Scientist: The target is a lipoprotein from Spirosoma, or possibly one domain of it: MKWLFFFLLLGSCRQEQAIPNQCGVNNPLTELPWLQKLASNKDLGVSIVQGTYQNQTVYAVYSCGRCFAGPYVSVYRCDGSSICSGLVVDKSSAGCTEIARNLSDKQTLLNE

The starting antibody Fv, numbered sequentially along each chain, is: VH: EVQLQQSGPELVKPGASVKVSCKASGYTSDNSEIYWVKQNHGESLEWIAYIVIIKDETFYNQKFQGKATVTLDKSSSTAFMHLNSLTSEDSAVYYCARFDWNSAFWGQGTLVTVSA VL: QAVVTQESALTTSPGETVTLTCRSSTGAITEDDRVNWVQEKPDHLFSGLIGVTSNRFPGVPARFSGSLTGDKAVLTITGAQTEDEAIYFCALMIKYTPVFGGGTKLTVL

Predicted complex (target, then binder):
Amino acid sequence: MKWLFFFLLLGSCRQEQAIPNQCGVNNPLTELPWLQKLASNKDLGVSIVQGTYQNQTVYAVYSCGRCFAGPYVSVYRCDGSSICSGLVVDKSSAGCTEIARNLSDKQTLLNE
Amino acid sequence: EVQLQQSGPELVKPGASVKVSCKASGYTSDNSEIYWVKQNHGESLEWIAYIVIIKDETFYNQKFQGKATVTLDKSSSTAFMHLNSLTSEDSAVYYCARFDWNSAFWGQGTLVTVSA
Amino acid sequence: QAVVTQESALTTSPGETVTLTCRSSTGAITEDDRVNWVQEKPDHLFSGLIGVTSNRFPGVPARFSGSLTGDKAVLTITGAQTEDEAIYFCALMIKYTPVFGGGTKLTVL
Repeated sequence: MKWLFFFLLLGSCRQEQAIPNQCGVNNPLTELPWLQKLASNKDLGVSIVQGTYQNQTVYAVYSCGRCFAGPYVSVYRCDGSSICSGLVVDKSSAGCTEIARNLSDKQTLLNE
Repeated sequence: EVQLQQSGPELVKPGASVKVSCKASGYTSDNSEIYWVKQNHGESLEWIAYIVIIKDETFYNQKFQGKATVTLDKSSSTAFMHLNSLTSEDSAVYYCARFDWNSAFWGQGTLVTVSA
Repeated sequence: QAVVTQESALTTSPGETVTLTCRSSTGAITEDDRVNWVQEKPDHLFSGLIGVTSNRFPGVPARFSGSLTGDKAVLTITGAQTEDEAIYFCALMIKYTPVFGGGTKLTVL
């Protein structure tokens, strides 16, 4: 008799799933409108890497690989605001190239 | 397709200033660069300045520091080059060029003639 | 100051393969110099041909190709045509500085 009550009580509990570490979305390329705009524009030729910076999910976007001064790198927060931008050739220790290179948990989302 | 339209020719006196415009038509993005180039009498090319739009940074040829100032009005997609204290050595054709992803576009040129 | 050197003039005939060269006073040209090739046709008509050594821009005929050979950059026109008669400039990005070559006048006879 006591073990039947135990099974009934366990059957009513639900655990809430942890929110994904991708800005509260499952697919950032389709669910973050600002990132979707970058990813869907074939004429931009971008590469997008998701990673972690200062315990926040961020996106390193590489572009202009064929530009005369480029390529460029920018790092964006989940809301699309910029942390940094610059020329990839700028190797300064506080520059955007160094920040993007040192992201943790990197995942390439788009490589065009 | 991006097309670059430059302002018309300028005939000015020594000591005057000119402002050359370069308007982009078509889609543009912040992932691009704008160059200003001087073509001299001997047809050689000399860079004046360039703007890296996404970095919001401008680079000048040291020879043209104090001579040229370049700006971009993003709302109208128009770049500007201001040349001051003109002399006969500034008489040339001036070009803008725009590099975006996998493309390079050049304006038609602006003739500047400095004549006493 | 870096100096970029090109042949001043070359003559070829329709159907021939011609090579234009680009050299830097700072040493061997590499991929990091981001070599661009630009064509100037009559009435100051400038068109980008090739960016970053070998990448042909959209709409540029396939007969144009770019490469690095030894210490120099090379523009090759395979099967030159009469409309290829133009001045060809190379440009390098050296330490944030664009450096243009003197240009090669190509005559196609």

Every structure and change in binding here is a prediction, not a measurement.

Up, down or flat: binding after VL Arg34 to Phe?

Colleague: Far down, by prediction. In CDR-L1, the arginine hydrogen-bonds to the backbone of target Gly65, Cys67, Phe68 and Gly70. A phenyl ring cannot supply those bonds, which may be why no reliable complex emerges.

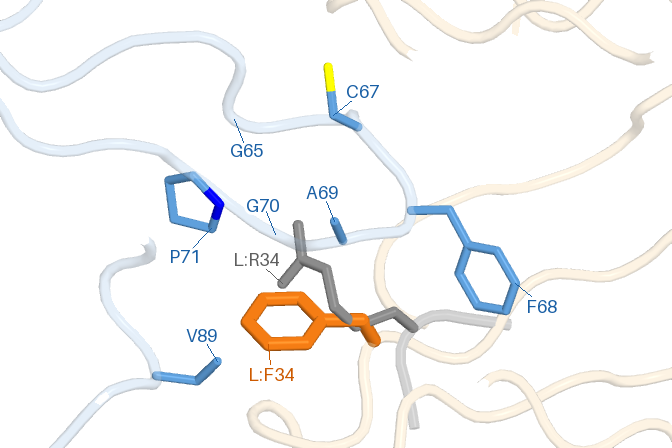
VL Arg34 to Phe, with the old side chain gray, the new one orange and target residues blue, including Gly65, Cys67, Phe68 and Gly70. Throughout, dashed lines are the polar contacts of just the one model drawn; the text follows the consensus of the predictions, so the two can differ.

Scientist: How does VH Tyr35 to Asp compare with the working design?

Colleague: It probably underperforms badly. The tyrosine rests against target Phe68 and hydrogen-bonds to the Ala69 backbone. The mutant's placement is uncertain, but a short, charged side chain seems a poor neighbour for that ring.

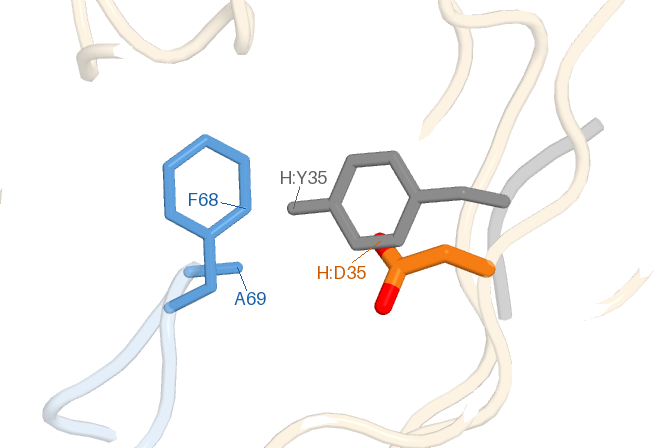
VH Tyr35 to Asp, with target Phe68 and Ala69.

Scientist: Should VH Asn31 to Asp, VH Trp101 to Pro and VL Tyr96 to Phe together enhance or reduce affinity?

Colleague: Neither is expected, so they are dropped. VH Asp31 reaches target Leu44, VH Pro101 trades Asp43 for Cys64 and Cys67, and VL Phe96 adds Val89 and Asp90 to its Leu87 contact. Gains and losses could be cancelling.

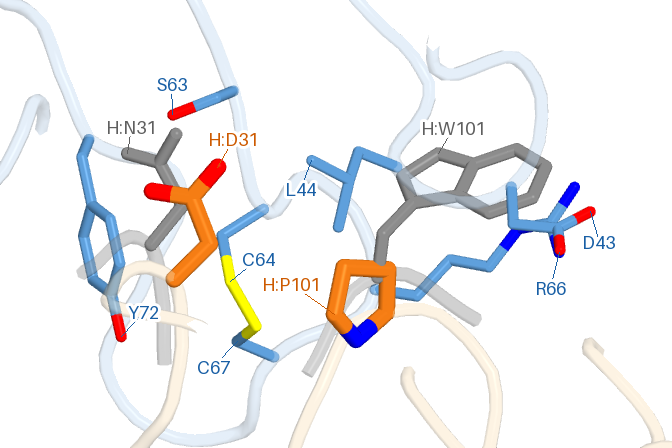
VH Asn31 to Asp and Trp101 to Pro, with target Asp43, Leu44, Cys64 and Cys67.

Scientist: If we swap in VL Met93 to Tyr, does the antibody hold on differently?

Colleague: Yes, it is predicted to lose hold. The flexible CDR-L3 methionine lies against target Phe68 and Ala69. A rigid ring may fit poorly there, though the mutant has no dependable model to confirm that.

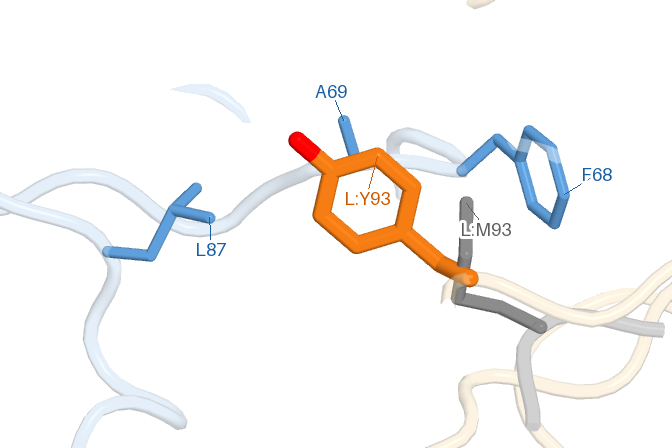
VL Met93 to Tyr, with target Phe68, Ala69 and Leu87.

Scientist: Is VH Asn31 to Val with VL Arg34 to Lys good or bad news for binding?

Colleague: Good news, by prediction, and this becomes the working design. Where asparagine only grazed the target, VH Val31 meets Leu44, Cys64 and Tyr72. VL Lys34 keeps the Phe68 contact but hydrogen-bonds only to Gly70, and VH Glu33 and Tyr35 also lose backbone bonds. Better nonpolar packing may outweigh those losses, but neither mutation is isolated.

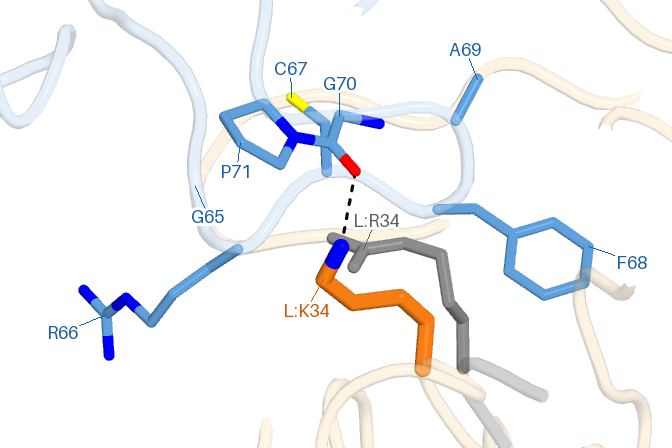
VL Arg34 to Lys, with the target loop from Gly65 to Pro71.

Scientist: What does VL Pro98 to Val predict for target engagement?

Colleague: Probably no change, so proline stays. Both small nonpolar side chains touch target Phe68, and VL Tyr96 gains an Asp90 contact to no evident benefit.

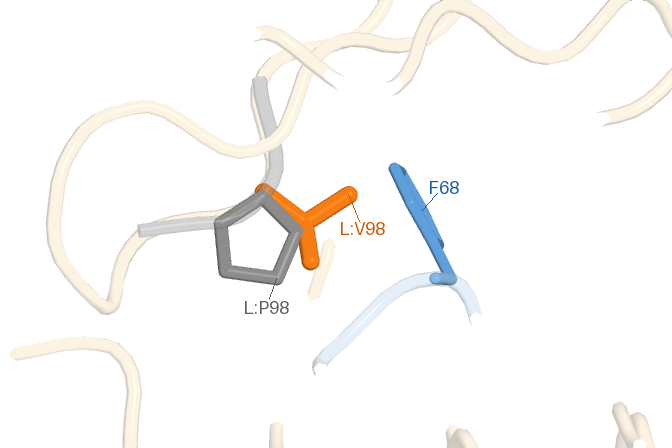
VL Pro98 to Val, with target Phe68.

Scientist: Is binding up, down or flat after VL Tyr96 to Ser?

Colleague: Flat, in the prediction. The tyrosine lies against target Leu87 and Val89, which serine hardly reaches. That contact apparently contributes little, and the working design is unchanged.

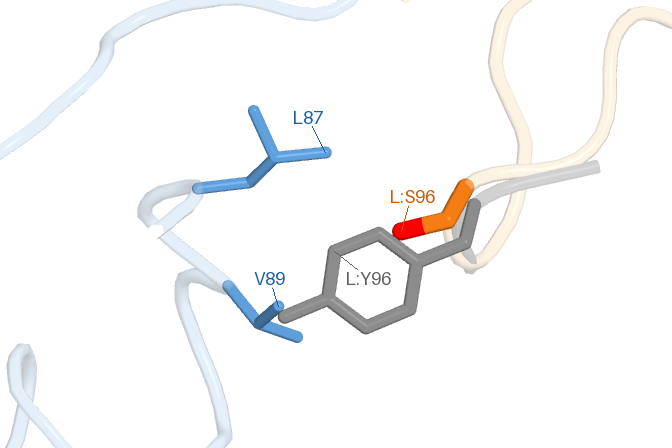
VL Tyr96 to Ser, with target Leu87 and Val89.

Scientist: Evaluate VL Lys34 to Ala with VL Tyr96 to Trp against the working design.

Colleague: It probably falls far short, and no convincing complex forms. Alanine cannot replace the lysine's bond to target Gly70, while tryptophan adds bulk beside Leu87 and Val89. I suspect the lysine loss, but either could be responsible.

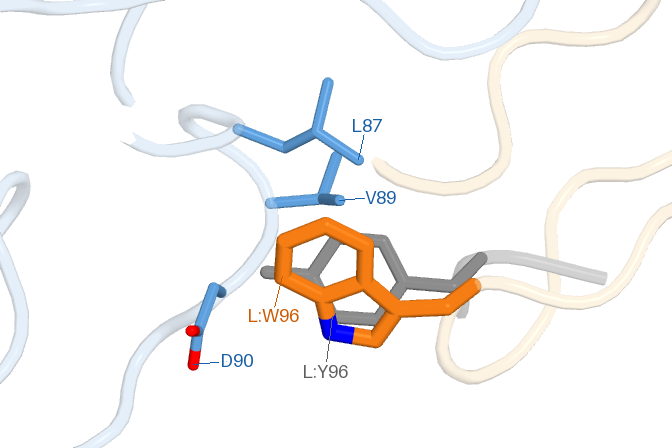
VL Tyr96 to Trp, with target Leu87, Val89 and Asp90.

Scientist: Is VL Lys34 to Ser alone expected to enhance or reduce affinity?

Colleague: It is expected to reduce it sharply. Serine still touches target Phe68 and bonds to its backbone, but loses Gly70. New hydrogen bonds from VH Glu33 and VL Tyr96 do not compensate. This loop seems to need a long, positively charged donor.

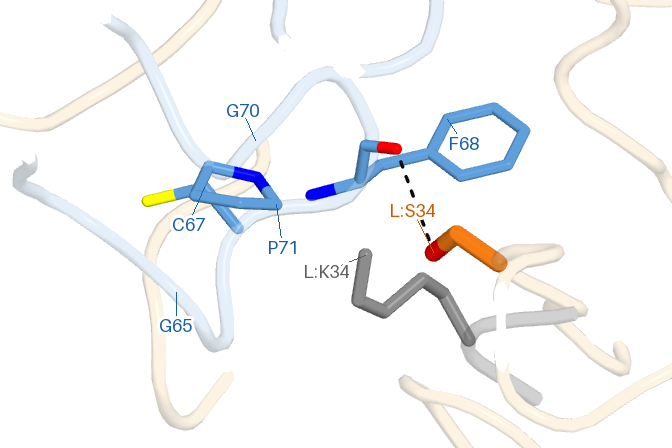
VL Lys34 to Ser, with target Gly65, Cys67, Phe68 and Gly70.

Scientist: Does VH Val52 to Phe change the antibody's hold?

Colleague: Yes, the predicted hold is much weaker. This CDR-H2 valine sits against target Tyr72 and Leu87. Phenylalanine may be too large for the space, although its position cannot be modelled reliably.

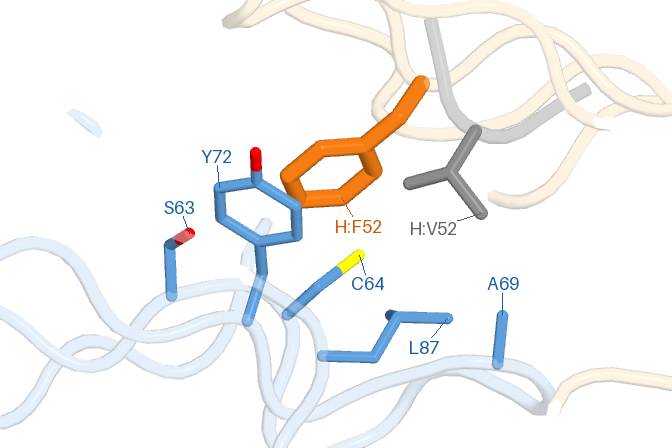
VH Val52 to Phe, with target Ala69, Tyr72 and Leu87.

Scientist: What sort of news is VH Glu57 to Tyr with VH Trp101 to Tyr?

Colleague: Neither good nor bad for predicted binding, so both are left behind. VH Tyr57 contacts target Ser85 and Gly86 and bonds to their backbone, where glutamate was mostly out of reach. VH Tyr101 keeps Arg66 but loses Lys42 and Asp43. Elsewhere, VH Lys55 loses its bond to Val73, so the changes may balance.

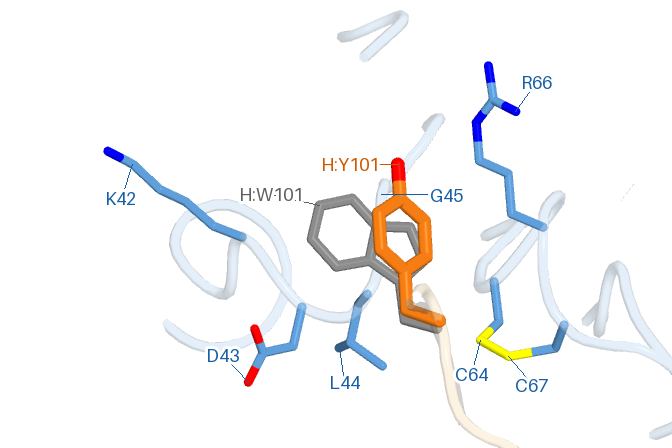
VH Trp101 to Tyr, with target Lys42, Asp43 and Arg66.

Scientist: Predict the consequence of VH Trp101 to Tyr, VL Lys34 to Arg and VL Tyr96 to Phe.

Colleague: Engagement probably stays the same, as does the working design. Arginine restores backbone bonds to target Gly65, Cys67 and Phe68. VH Tyr101 shifts toward Leu44 and Gly45, and VL Phe96 adds Asp90. Extra hydrogen bonds evidently do not guarantee improvement.

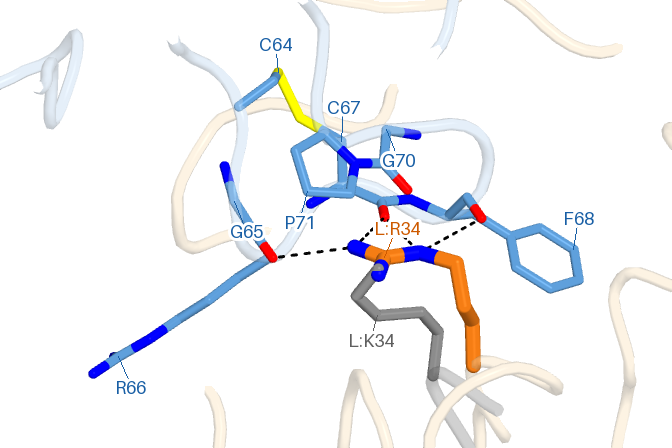
VL Lys34 to Arg, with target Gly65, Cys67, Phe68 and Gly70.

Scientist: VH Trp101 to Pro by itself: up, down or flat?

Colleague: Predicted binding is up, and we carry it forward. Tryptophan touched target Lys42, Asp43 and Arg66, whereas proline settles against Cys67. VH Asn102 now bonds to Arg66, VH Glu33 to the Phe68 backbone and VH Lys55 to Ser85. Proline may shape CDR-H3 for a closer fit, a benefit its earlier partners or background could have masked.

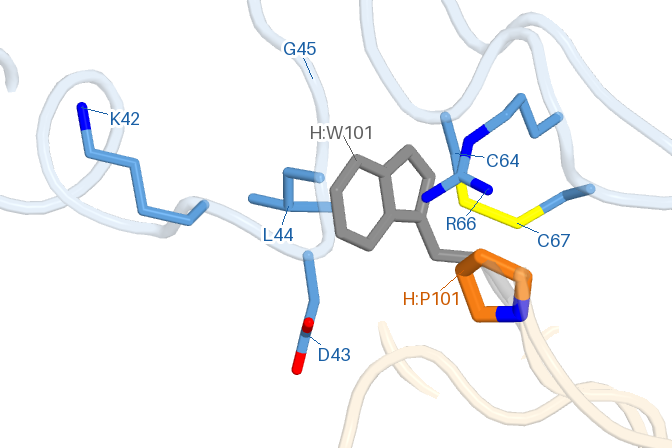
VH Trp101 to Pro, with target Lys42, Asp43, Arg66 and Cys67.

Scientist: How do VH Glu57 to Leu, VL Leu92 to Pro and VL Pro98 to Val compare with that?

Colleague: Together they probably outperform it, giving a new working design. VH Leu57 lies against target Ser85 and Gly86, which glutamate only brushed. VL position 92 remains peripheral, and VL Val98 keeps the Phe68 contact. VH Tyr50 gains Leu87, while VH Glu33 and Lys55 shed hydrogen bonds. Added packing is a plausible cause, but the credit cannot be divided.

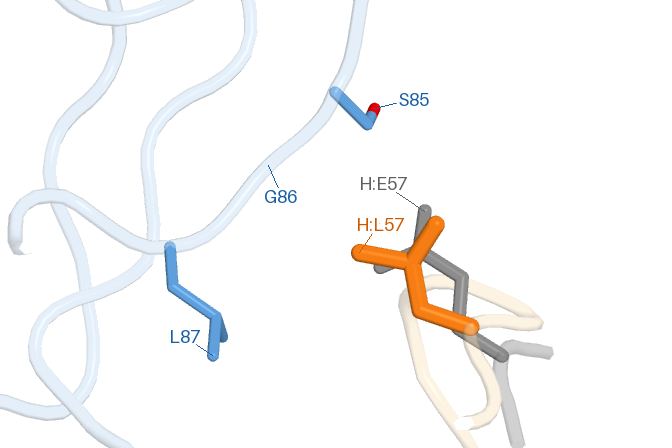
VH Glu57 to Leu, with target Ser85, Gly86 and Leu87.

Scientist: Would VH Phe99 to Asp with VL Val98 to Thr enhance or reduce affinity?

Colleague: A large reduction is expected, with no trustworthy bound structure. Both original residues touch target Phe68. Putting charge and polarity around that ring probably spoils its hydrophobic pocket.

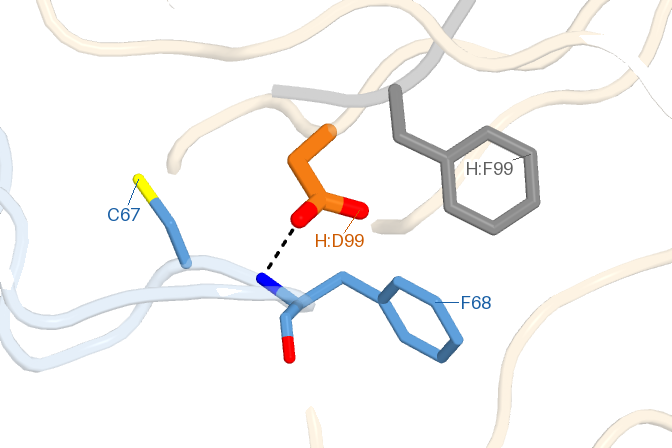
VH Phe99 to Asp, with target Cys67 and Phe68.

Scientist: With VH Lys55 to Phe, VH Leu57 to Tyr and VH Asn102 to Tyr, does it hold on differently?

Colleague: Yes, less well in the prediction. VH Phe55 keeps target Tyr72 and gains Ser85 but cannot bond to Ser74. VH Tyr57 leaves Ser85 and Gly86, and VH Tyr102 touches Arg66 without the former hydrogen bond. Any of these losses could matter.

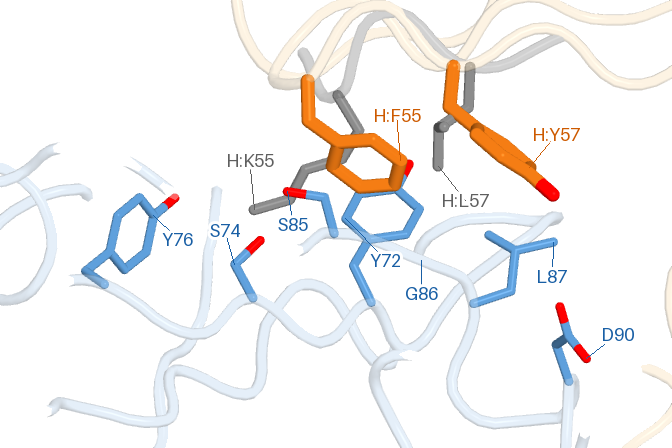
VH Lys55 to Phe and Leu57 to Tyr, with target Tyr72, Ser74, Ser85 and Gly86.

Scientist: Are VH Tyr50 to Lys, VL Asn55 to Lys and VL Pro92 to Glu good or bad news?

Colleague: Very bad news for predicted binding, and the complex becomes uncertain. VH Tyr50 covered nonpolar target Ala69 and Leu87, which lysine should suit poorly. The VL residues only skimmed Arg66 and Phe68, respectively, but their new charges may also hurt.

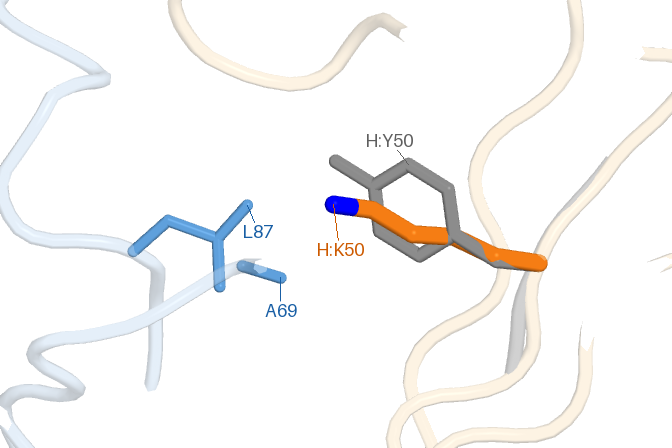
VH Tyr50 to Lys, overlaid on the earlier design's pose, with target Ala69 and Leu87.

Scientist: What follows for engagement from VL Ala91 to Leu with VL Met93 to Arg?

Colleague: It is probably stronger, and both are kept. VL Leu91 reaches target Phe68, which alanine scarcely did. VL Arg93 retains methionine's contacts, adds Val89 and bonds to the Phe68 and Gly70 backbone. VL Asn36 loses touch with Phe68. The pair seems to enclose the ring while securing its loop, though their separate contributions are unknown.

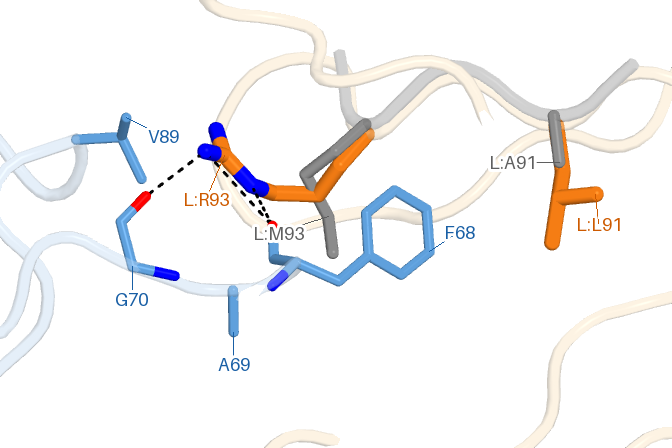
VL Met93 to Arg and Ala91 to Leu, with target Phe68, Ala69, Gly70 and Val89.

Scientist: Which design is best overall?

Colleague: That last mutant, predicted to bind far better than the start, with a confidently modelled interface. It carries VH Val31, Leu57 and Pro101, and VL Lys34, Leu91, Pro92, Arg93 and Val98: VH: EVQLQQSGPELVKPGASVKVSCKASGYTSDVSEIYWVKQNHGESLEWIAYIVIIKDLTFYNQKFQGKATVTLDKSSSTAFMHLNSLTSEDSAVYYCARFDPNSAFWGQGTLVTVSA VL: QAVVTQESALTTSPGETVTLTCRSSTGAITEDDKVNWVQEKPDHLFSGLIGVTSNRFPGVPARFSGSLTGDKAVLTITGAQTEDEAIYFCLPRIKYTVVFGGGTKLTVL

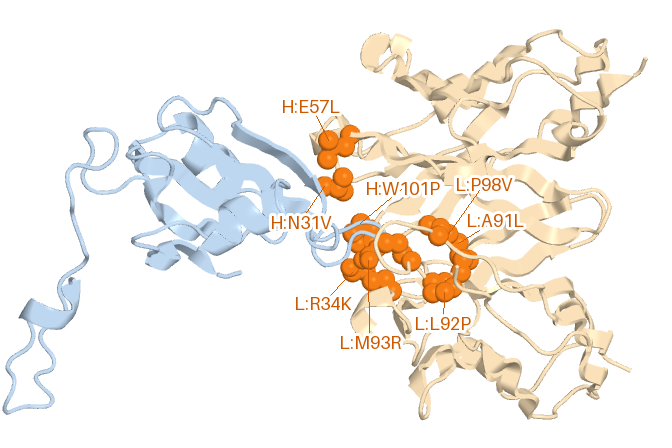
The final complex, with the target pale blue, the binder pale orange and side chains that differ from the start as orange spheres.

Scientist: So what does this target want from a binder?

Colleague: The predictions favor a hydrophobic pocket for target Phe68, built from VH Tyr35 and Phe99 with VL Leu91 and either valine or proline at VL 98. The surrounding loop's backbone suits long, positive donors: lysine or arginine at VL 34, and arginine at VL 93.

They also favor proline at VH 101 beside target Cys67, a compact VH Val52 against Tyr72, and VH Tyr50 over Ala69 and Leu87. At the edges, nonpolar VH Val31 and Leu57 appear helpful, with VH Lys55 bonding to target Ser74 and Tyr76. VL 96 seems tolerant.

The changes to avoid, on these predictions, are acidic residues in the Phe68 pocket, a short side chain at VL 34, and aromatic rings at VL 34, VL 93 or VH 52.